Tuning a minibinder against a Bacteroidota rhodanese domain-containing protein

The target, a rhodanese domain-containing protein or one domain of it: MENFFSESGFVINGIRHLSAREAFEAVEKGAFLIDLREEFLTSMKTFKLSNYIICPLSDFNENIGLLPKNKPLIVADATGLYSKEAVKILTNTGFTVANLAGGIMDWERNGFHVEKKPNETLSGQCPCMLKPIKKRN

The starting binder, 78 residues long: NEEDEEEEYERLQRLREKLREKVKELEKELKKLFKEGKDNPEAKKEVFRKMPELEFLEEALYIVYRMLIRIQERREEQ

Backbone model:
Amino acid sequence: MENFFSESGFVINGIRHLSAREAFEAVEKGAFLIDLREEFLTSMKTFKLSNYIICPLSDFNENIGLLPKNKPLIVADATGLYSKEAVKILTNTGFTVANLAGGIMDWERNGFHVEKKPNETLSGQCPCMLKPIKKRN
Amino acid sequence: NEEDEEEEYERLQRLREKLREKVKELEKELKKLFKEGKDNPEAKKEVFRKMPELEFLEEALYIVYRMLIRIQERREEQ
Repeated sequence: MENFFSESGFVINGIRHLSAREAFEAVEKGAFLIDLREEFLTSMKTFKLSNYIICPLSDFNENIGLLPKNKPLIVADATGLYSKEAVKILTNTGFTVANLAGGIMDWERNGFHVEKKPNETLSGQCPCMLKPIKKRN
Repeated sequence: NEEDEEEEYERLQRLREKLREKVKELEKELKKLFKEGKDNPEAKKEVFRKMPELEFLEEALYIVYRMLIRIQERREEQ
């Protein structure tokens, strides 16, 4: 059976993986990105997308009923390593689901938009800022 | 060269698991500190102090992930 993602990405061990570009295009066509990262991470940086839901993996089973049942889903985490469990759960529940390859890290590195939390109280304590890197988004 | 690739793949898998456990432990600690930090500025500062270590570990996991995916793609193309 073909699904929403059949012409996109690559399949490894039964799990479909999308590039950042493919995921962005899928969201434009009505898919939802499901962010599996915990609050301490999402409080600092999030995807900047219209169809975006934060559903941390630690609470995932309790909150799966809140996900849009009739929409294709793209799960994402920081690096793409923890989303496999979510994909299996969602597939077994009857969702059409794919994984964002490389998570939010790959997304940002390919120039796709994120929302960052301003006003870091420890901004003057950033020892790694030896050369400024100017990034929009 | 197949034997070398298989040894590399297994080495990368072992590295991934070691890094995953380190990330898991650090995330557990950070999650607790973040909760405490809502009412405790010192705990909040500790979250920010420890975040670079998490970011480093996640970067390492991302690199390993990309290497494993590349090996798997080559196998599928054959």

Two binder helices cover the site. Helix 1 lies against target E38, E39, F40 and S43 and extends to target L81 and Y82. Helix 2 runs from target M44, past T79, M105, D106 and R109, to F10 and I12.

All structures and outcomes here are a model's predictions, not laboratory measurements. Each mutant is compared with the baseline, the best design up to that point. Residues belong to the binder unless marked as the target's.

What happens when K24H and F34I enter helix 1 together? The result is a large predicted loss. In the baseline, K24 only grazes target Y82, while F34 rests against target E39, F40 and S43. The mutant cannot be placed reliably on the target, so its contacts are unknown and neither mutation can be blamed alone.

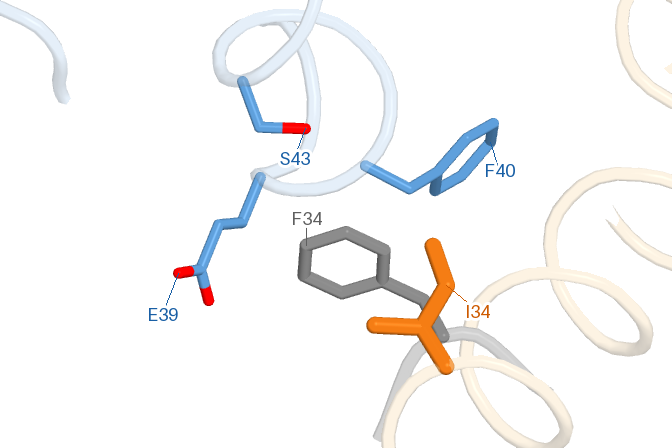
F34I overlaid on the earlier pose near target E39, F40 and S43, with the old side chain gray, the new one orange and target residues blue. Only one of the repeated predictions is pictured each time, with dashes for its possible hydrogen bonds; the text follows the consensus of the predictions, so the two can differ.

How does E27Y in helix 1 fare? It outperforms the baseline in silico and replaces it. The glutamate lies against target F40, whereas the tyrosine reaches both F40 and L41. An aromatic ring probably suits this hydrophobic patch better than a carboxylate, although M51 loses its own contact with target F40.

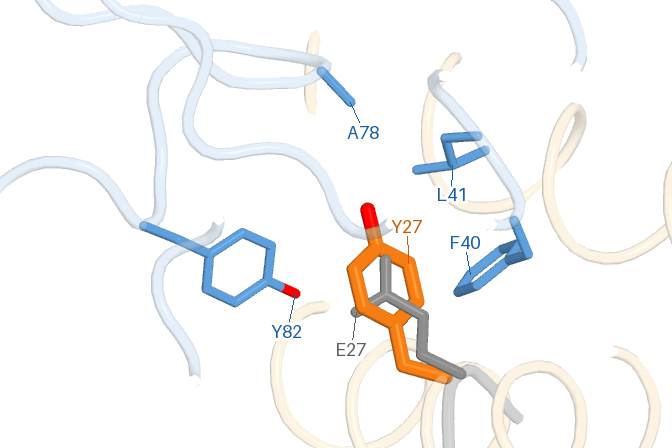
E27Y with target F40, L41, A78 and Y82.

What does F34K do in helix 1? The predicted effect is negative, and F34 stays. Lysine only brushes target E39, F40 and S43, which the ring covers, and the salt bridge from K38 to target E39 disappears. A positive charge near that glutamate seems a poor exchange for a broad nonpolar face.

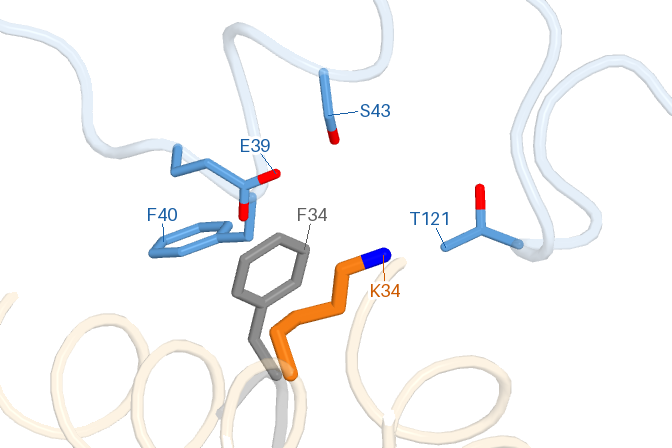
F34K with target E39, F40, S43 and T121, the old binder overlaid on the new pose.

Does V47I in helix 2 make a difference? It underperforms in silico and is dropped. Valine grazes target M44, but isoleucine keeps no consistent target contact, and K38 again loses its bridge to target E39. The extra carbon may shift nearby packing, though the contacts give no clear cause.

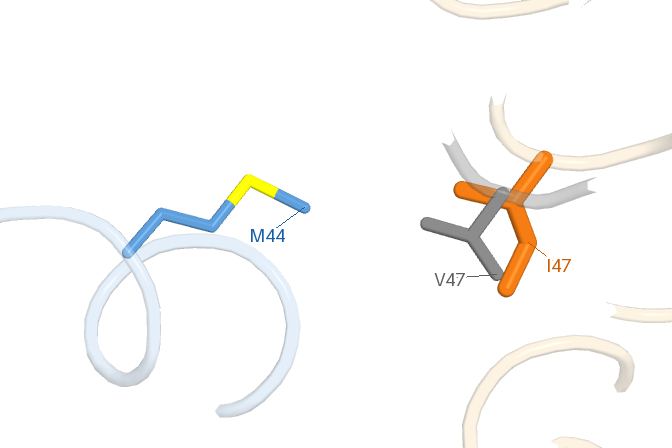
V47I with target M44.

What comes of pairing K24D in helix 1 with Q72E in helix 2? The predicted gain is large, and both join the baseline. Where K24 has no stable partner, D24 hydrogen-bonds to target Y82, whose hydroxyl suits a carboxylate. E72 lies against target I12 as the glutamine does.

Nearby, E73 and E76 now meet target F10 and I12, respectively. K31 gains a hydrogen bond to target S58 but stops packing against target E38, and Y65 leaves target A101. With both helices changing, the credit cannot be divided.

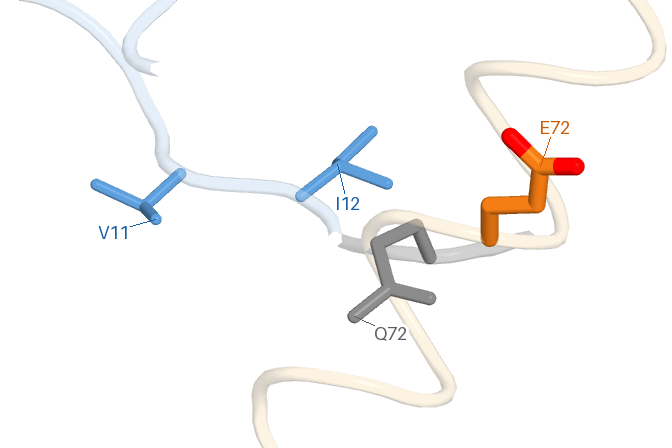
Q72E with target V11 and I12.

How does Y27N in helix 1 compare? It brings a predicted loss, so Y27 remains. The tyrosine now spans target F40, L41 and Y82, while asparagine reaches only F40. V23 also loses target Y82, although M51 regains target F40. Like the original glutamate, this smaller polar residue probably offers too little surface for the patch.

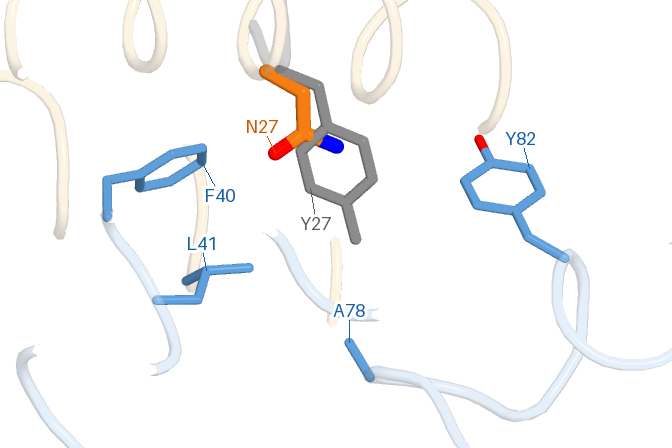
Y27N with target F40, L41, A78 and Y82.

What about R16H, early in helix 1? This mutant underperforms in silico and is set aside. Arginine lies against target L81, which histidine scarcely reaches. The long aliphatic stem of arginine may be what counts, and added packing between D24 and target Y82 apparently does not compensate.

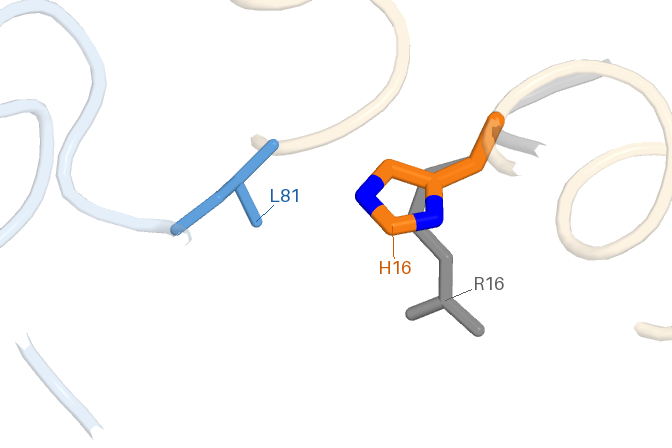
R16H with target L81.

What follows from E58L in helix 2? The predicted effect is positive, and L58 is carried forward. Glutamate contacts target T79, while leucine settles against target A78. D24 adds packing with target Y82, and Y65 hydrogen-bonds to the backbone of target G80 while leaving G102. Y27 loses target Y82, and K31 loses its salt bridge to target E38. Placing a nonpolar group beside the small target alanine plausibly outweighs these costs.

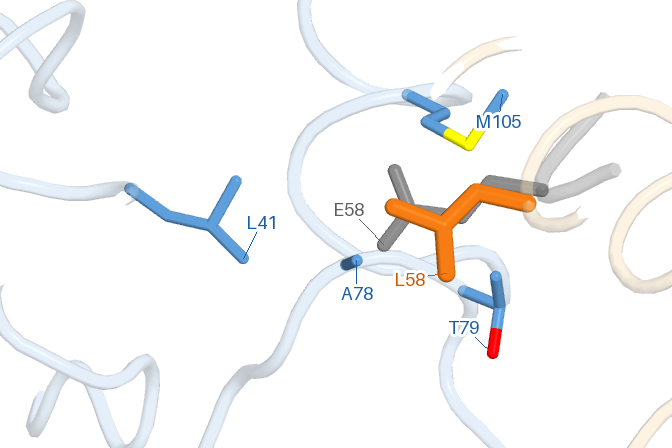
E58L with target L41, A78, T79 and M105.

How does the design respond to Y62R in helix 2? The prediction is essentially unchanged, and the baseline keeps Y62. Tyrosine touches target T79, G102, M105, D106 and R109, with a hydrogen bond to D106. Arginine retains much of that packing and forms a salt bridge with target D106, but sits near the like charge of target R109, so the effects may cancel. Elsewhere, L58 gains target M105 and L54 loses target F40.

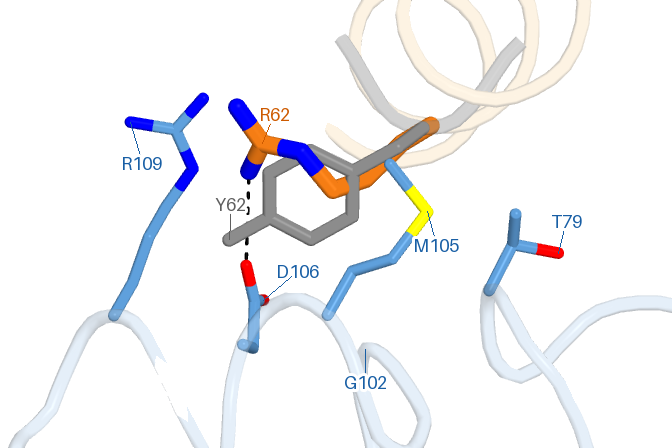
Y62R with target T79, G102, M105, D106 and R109.

Where does F34Q in helix 1 lead? It gives a predicted loss and is not kept. Glutamine still meets target E39 and F40, even hydrogen-bonding to the F40 backbone, but misses target S43. Some packing appears elsewhere, while the links from K31 to target S58 and from K38 to target E39 break. As with lysine, a flexible polar chain seems unable to replace the ring.

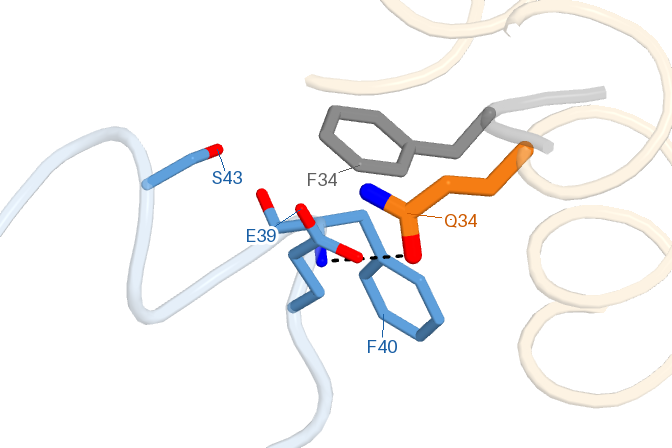
F34Q with target E39, F40 and S43.

What do L30Y in helix 1 and E72I in helix 2 do together? The predicted effect is strongly negative, and both are discarded. Position 30 still contacts target F40, and position 72 target I12. However, E73 and E76 lose target F10 and I12, and Y65 loses its hydrogen bond to target G80, while Y27 and L58 gain some packing. Crowding at position 30 or a shifted end of helix 2 could be responsible; this pair cannot distinguish them.

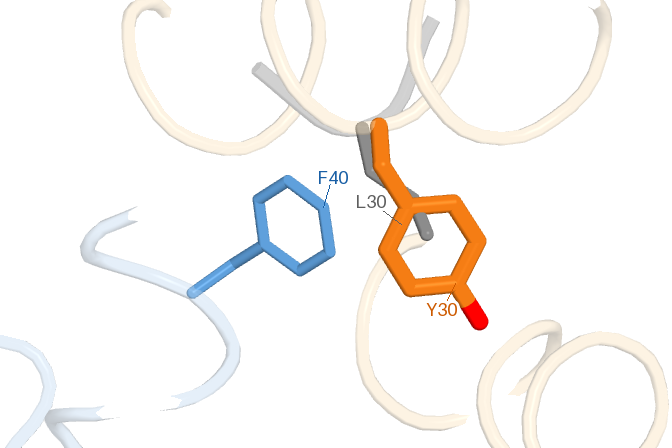
L30Y with target F40.

What is the effect of V47Q in helix 2? It is about neutral in silico, so V47 stays. Valine skims target M44, and glutamine skims both M44 and F40. K31 gains packing with target E38 as E76 loses target I12. The position looks peripheral, and since glutamine is tolerated, size alone cannot explain the isoleucine result.

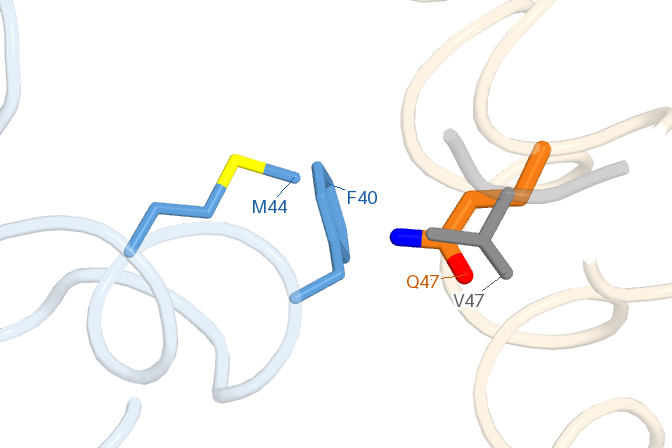
V47Q with target F40 and M44.

How do F48L and L54H, both in helix 2, fare as a pair? They underperform by a wide margin in silico, leaving the baseline as it is. F48 contacts target M44, N119, T121 and L122, whereas leucine only brushes target M44 and E120. H54 still meets target F40, but is more polar than the leucine it replaces. Among other shifts, Y27 trades target L41 for E38, and K31 loses its bond to target S58. Either mutation, or both, may thin the hydrophobic cover here.

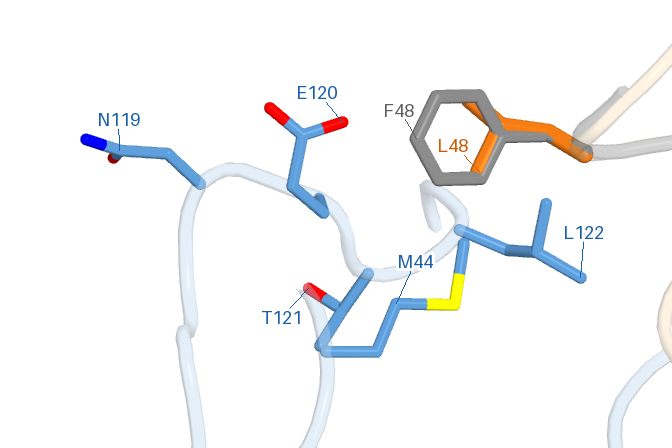
F48L with target M44, N119, E120, T121 and L122.

Does I69V in helix 2 alter the prediction? The mutant comes out about level with the baseline, which retains I69. Isoleucine touches target F10 and I12, and the shorter valine only F10. The missing contact may matter little because E72 and E76 also cover target I12.

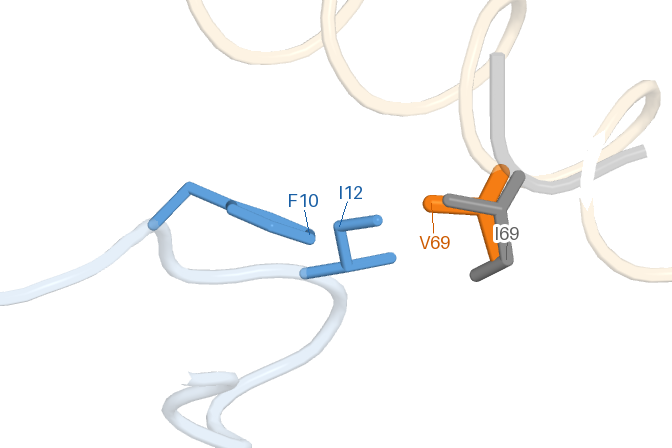
I69V with target F10 and I12.

What does Y65V do in helix 2? It yields a predicted gain and becomes the baseline. Tyrosine lies along target T79, G80 and L81 and hydrogen-bonds to the G80 backbone, while valine keeps only L81. Yet Y27 regains target Y82, and L61 reaches target T79. The smaller side chain may let the helices settle more comfortably.

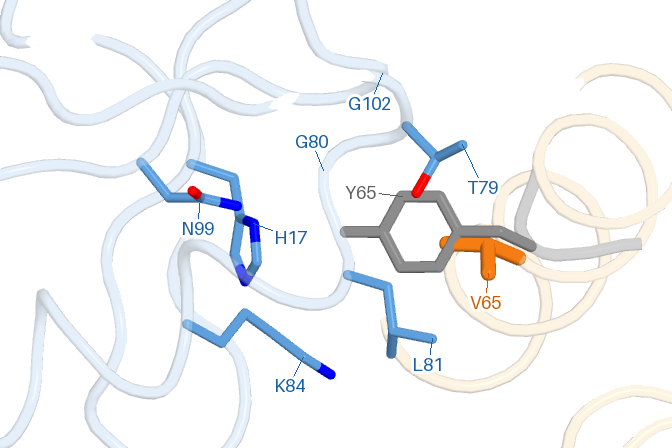
Y65V with target H17, T79, G80, L81, K84, N99 and G102.

What happens with A60Q in helix 2? There is no appreciable predicted change, and A60 stays. Neither side chain makes a lasting contact with the target, which probably explains the tolerance.

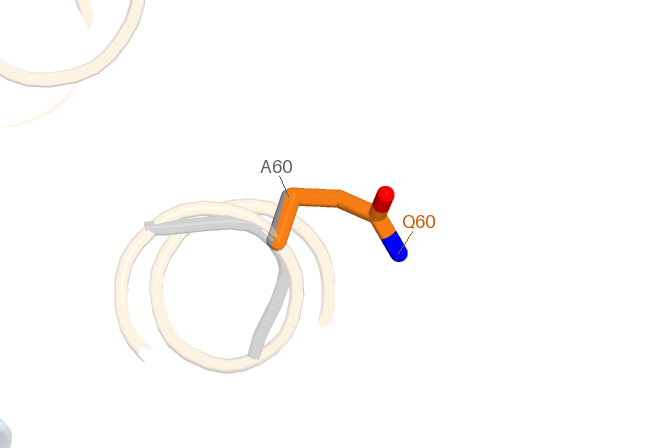
A60Q, with no target residue close enough to draw.

The best design overall carries K24D, E27Y, E58L, Y65V and Q72E. It far outperforms the starting binder in silico, and its interface is predicted with confidence.

Its sequence: NEEDEEEEYERLQRLREKLREKVDELYKELKKLFKEGKDNPEAKKEVFRKMPELEFLLEALYIVVRMLIRIEERREEQ

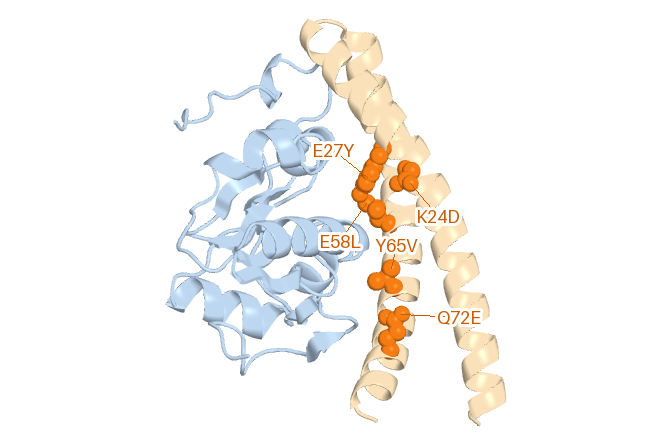
The final complex, with the target pale blue, the binder pale orange and side chains that differ from the start as orange spheres.

The predictions favor broad nonpolar cover around target F40, L41 and M44, with aromatic rings at binder positions 27 and 34. L30, F48 and L54 complete that cover, though they are changed only in paired mutants. Along target A78 to L81, the preference is for leucine at 58, compact valine at 65 and the long reach of arginine at 16.

Polar contacts flank this center. D24 hydrogen-bonds to target Y82 and is favored together with E72, which lies against target I12. K38 and E59 form salt bridges with target E39 and R109, and either tyrosine or arginine at 62 can engage target D106.

The predictions argue against lysine or glutamine at 34, smaller polar residues at 27, histidine at 16 and isoleucine at 47. They argue most strongly against the pairs K24H with F34I, L30Y with E72I, and F48L with L54H. At both 34 and 65, they appear to favor a side chain that fits over one that adds a hydrogen bond.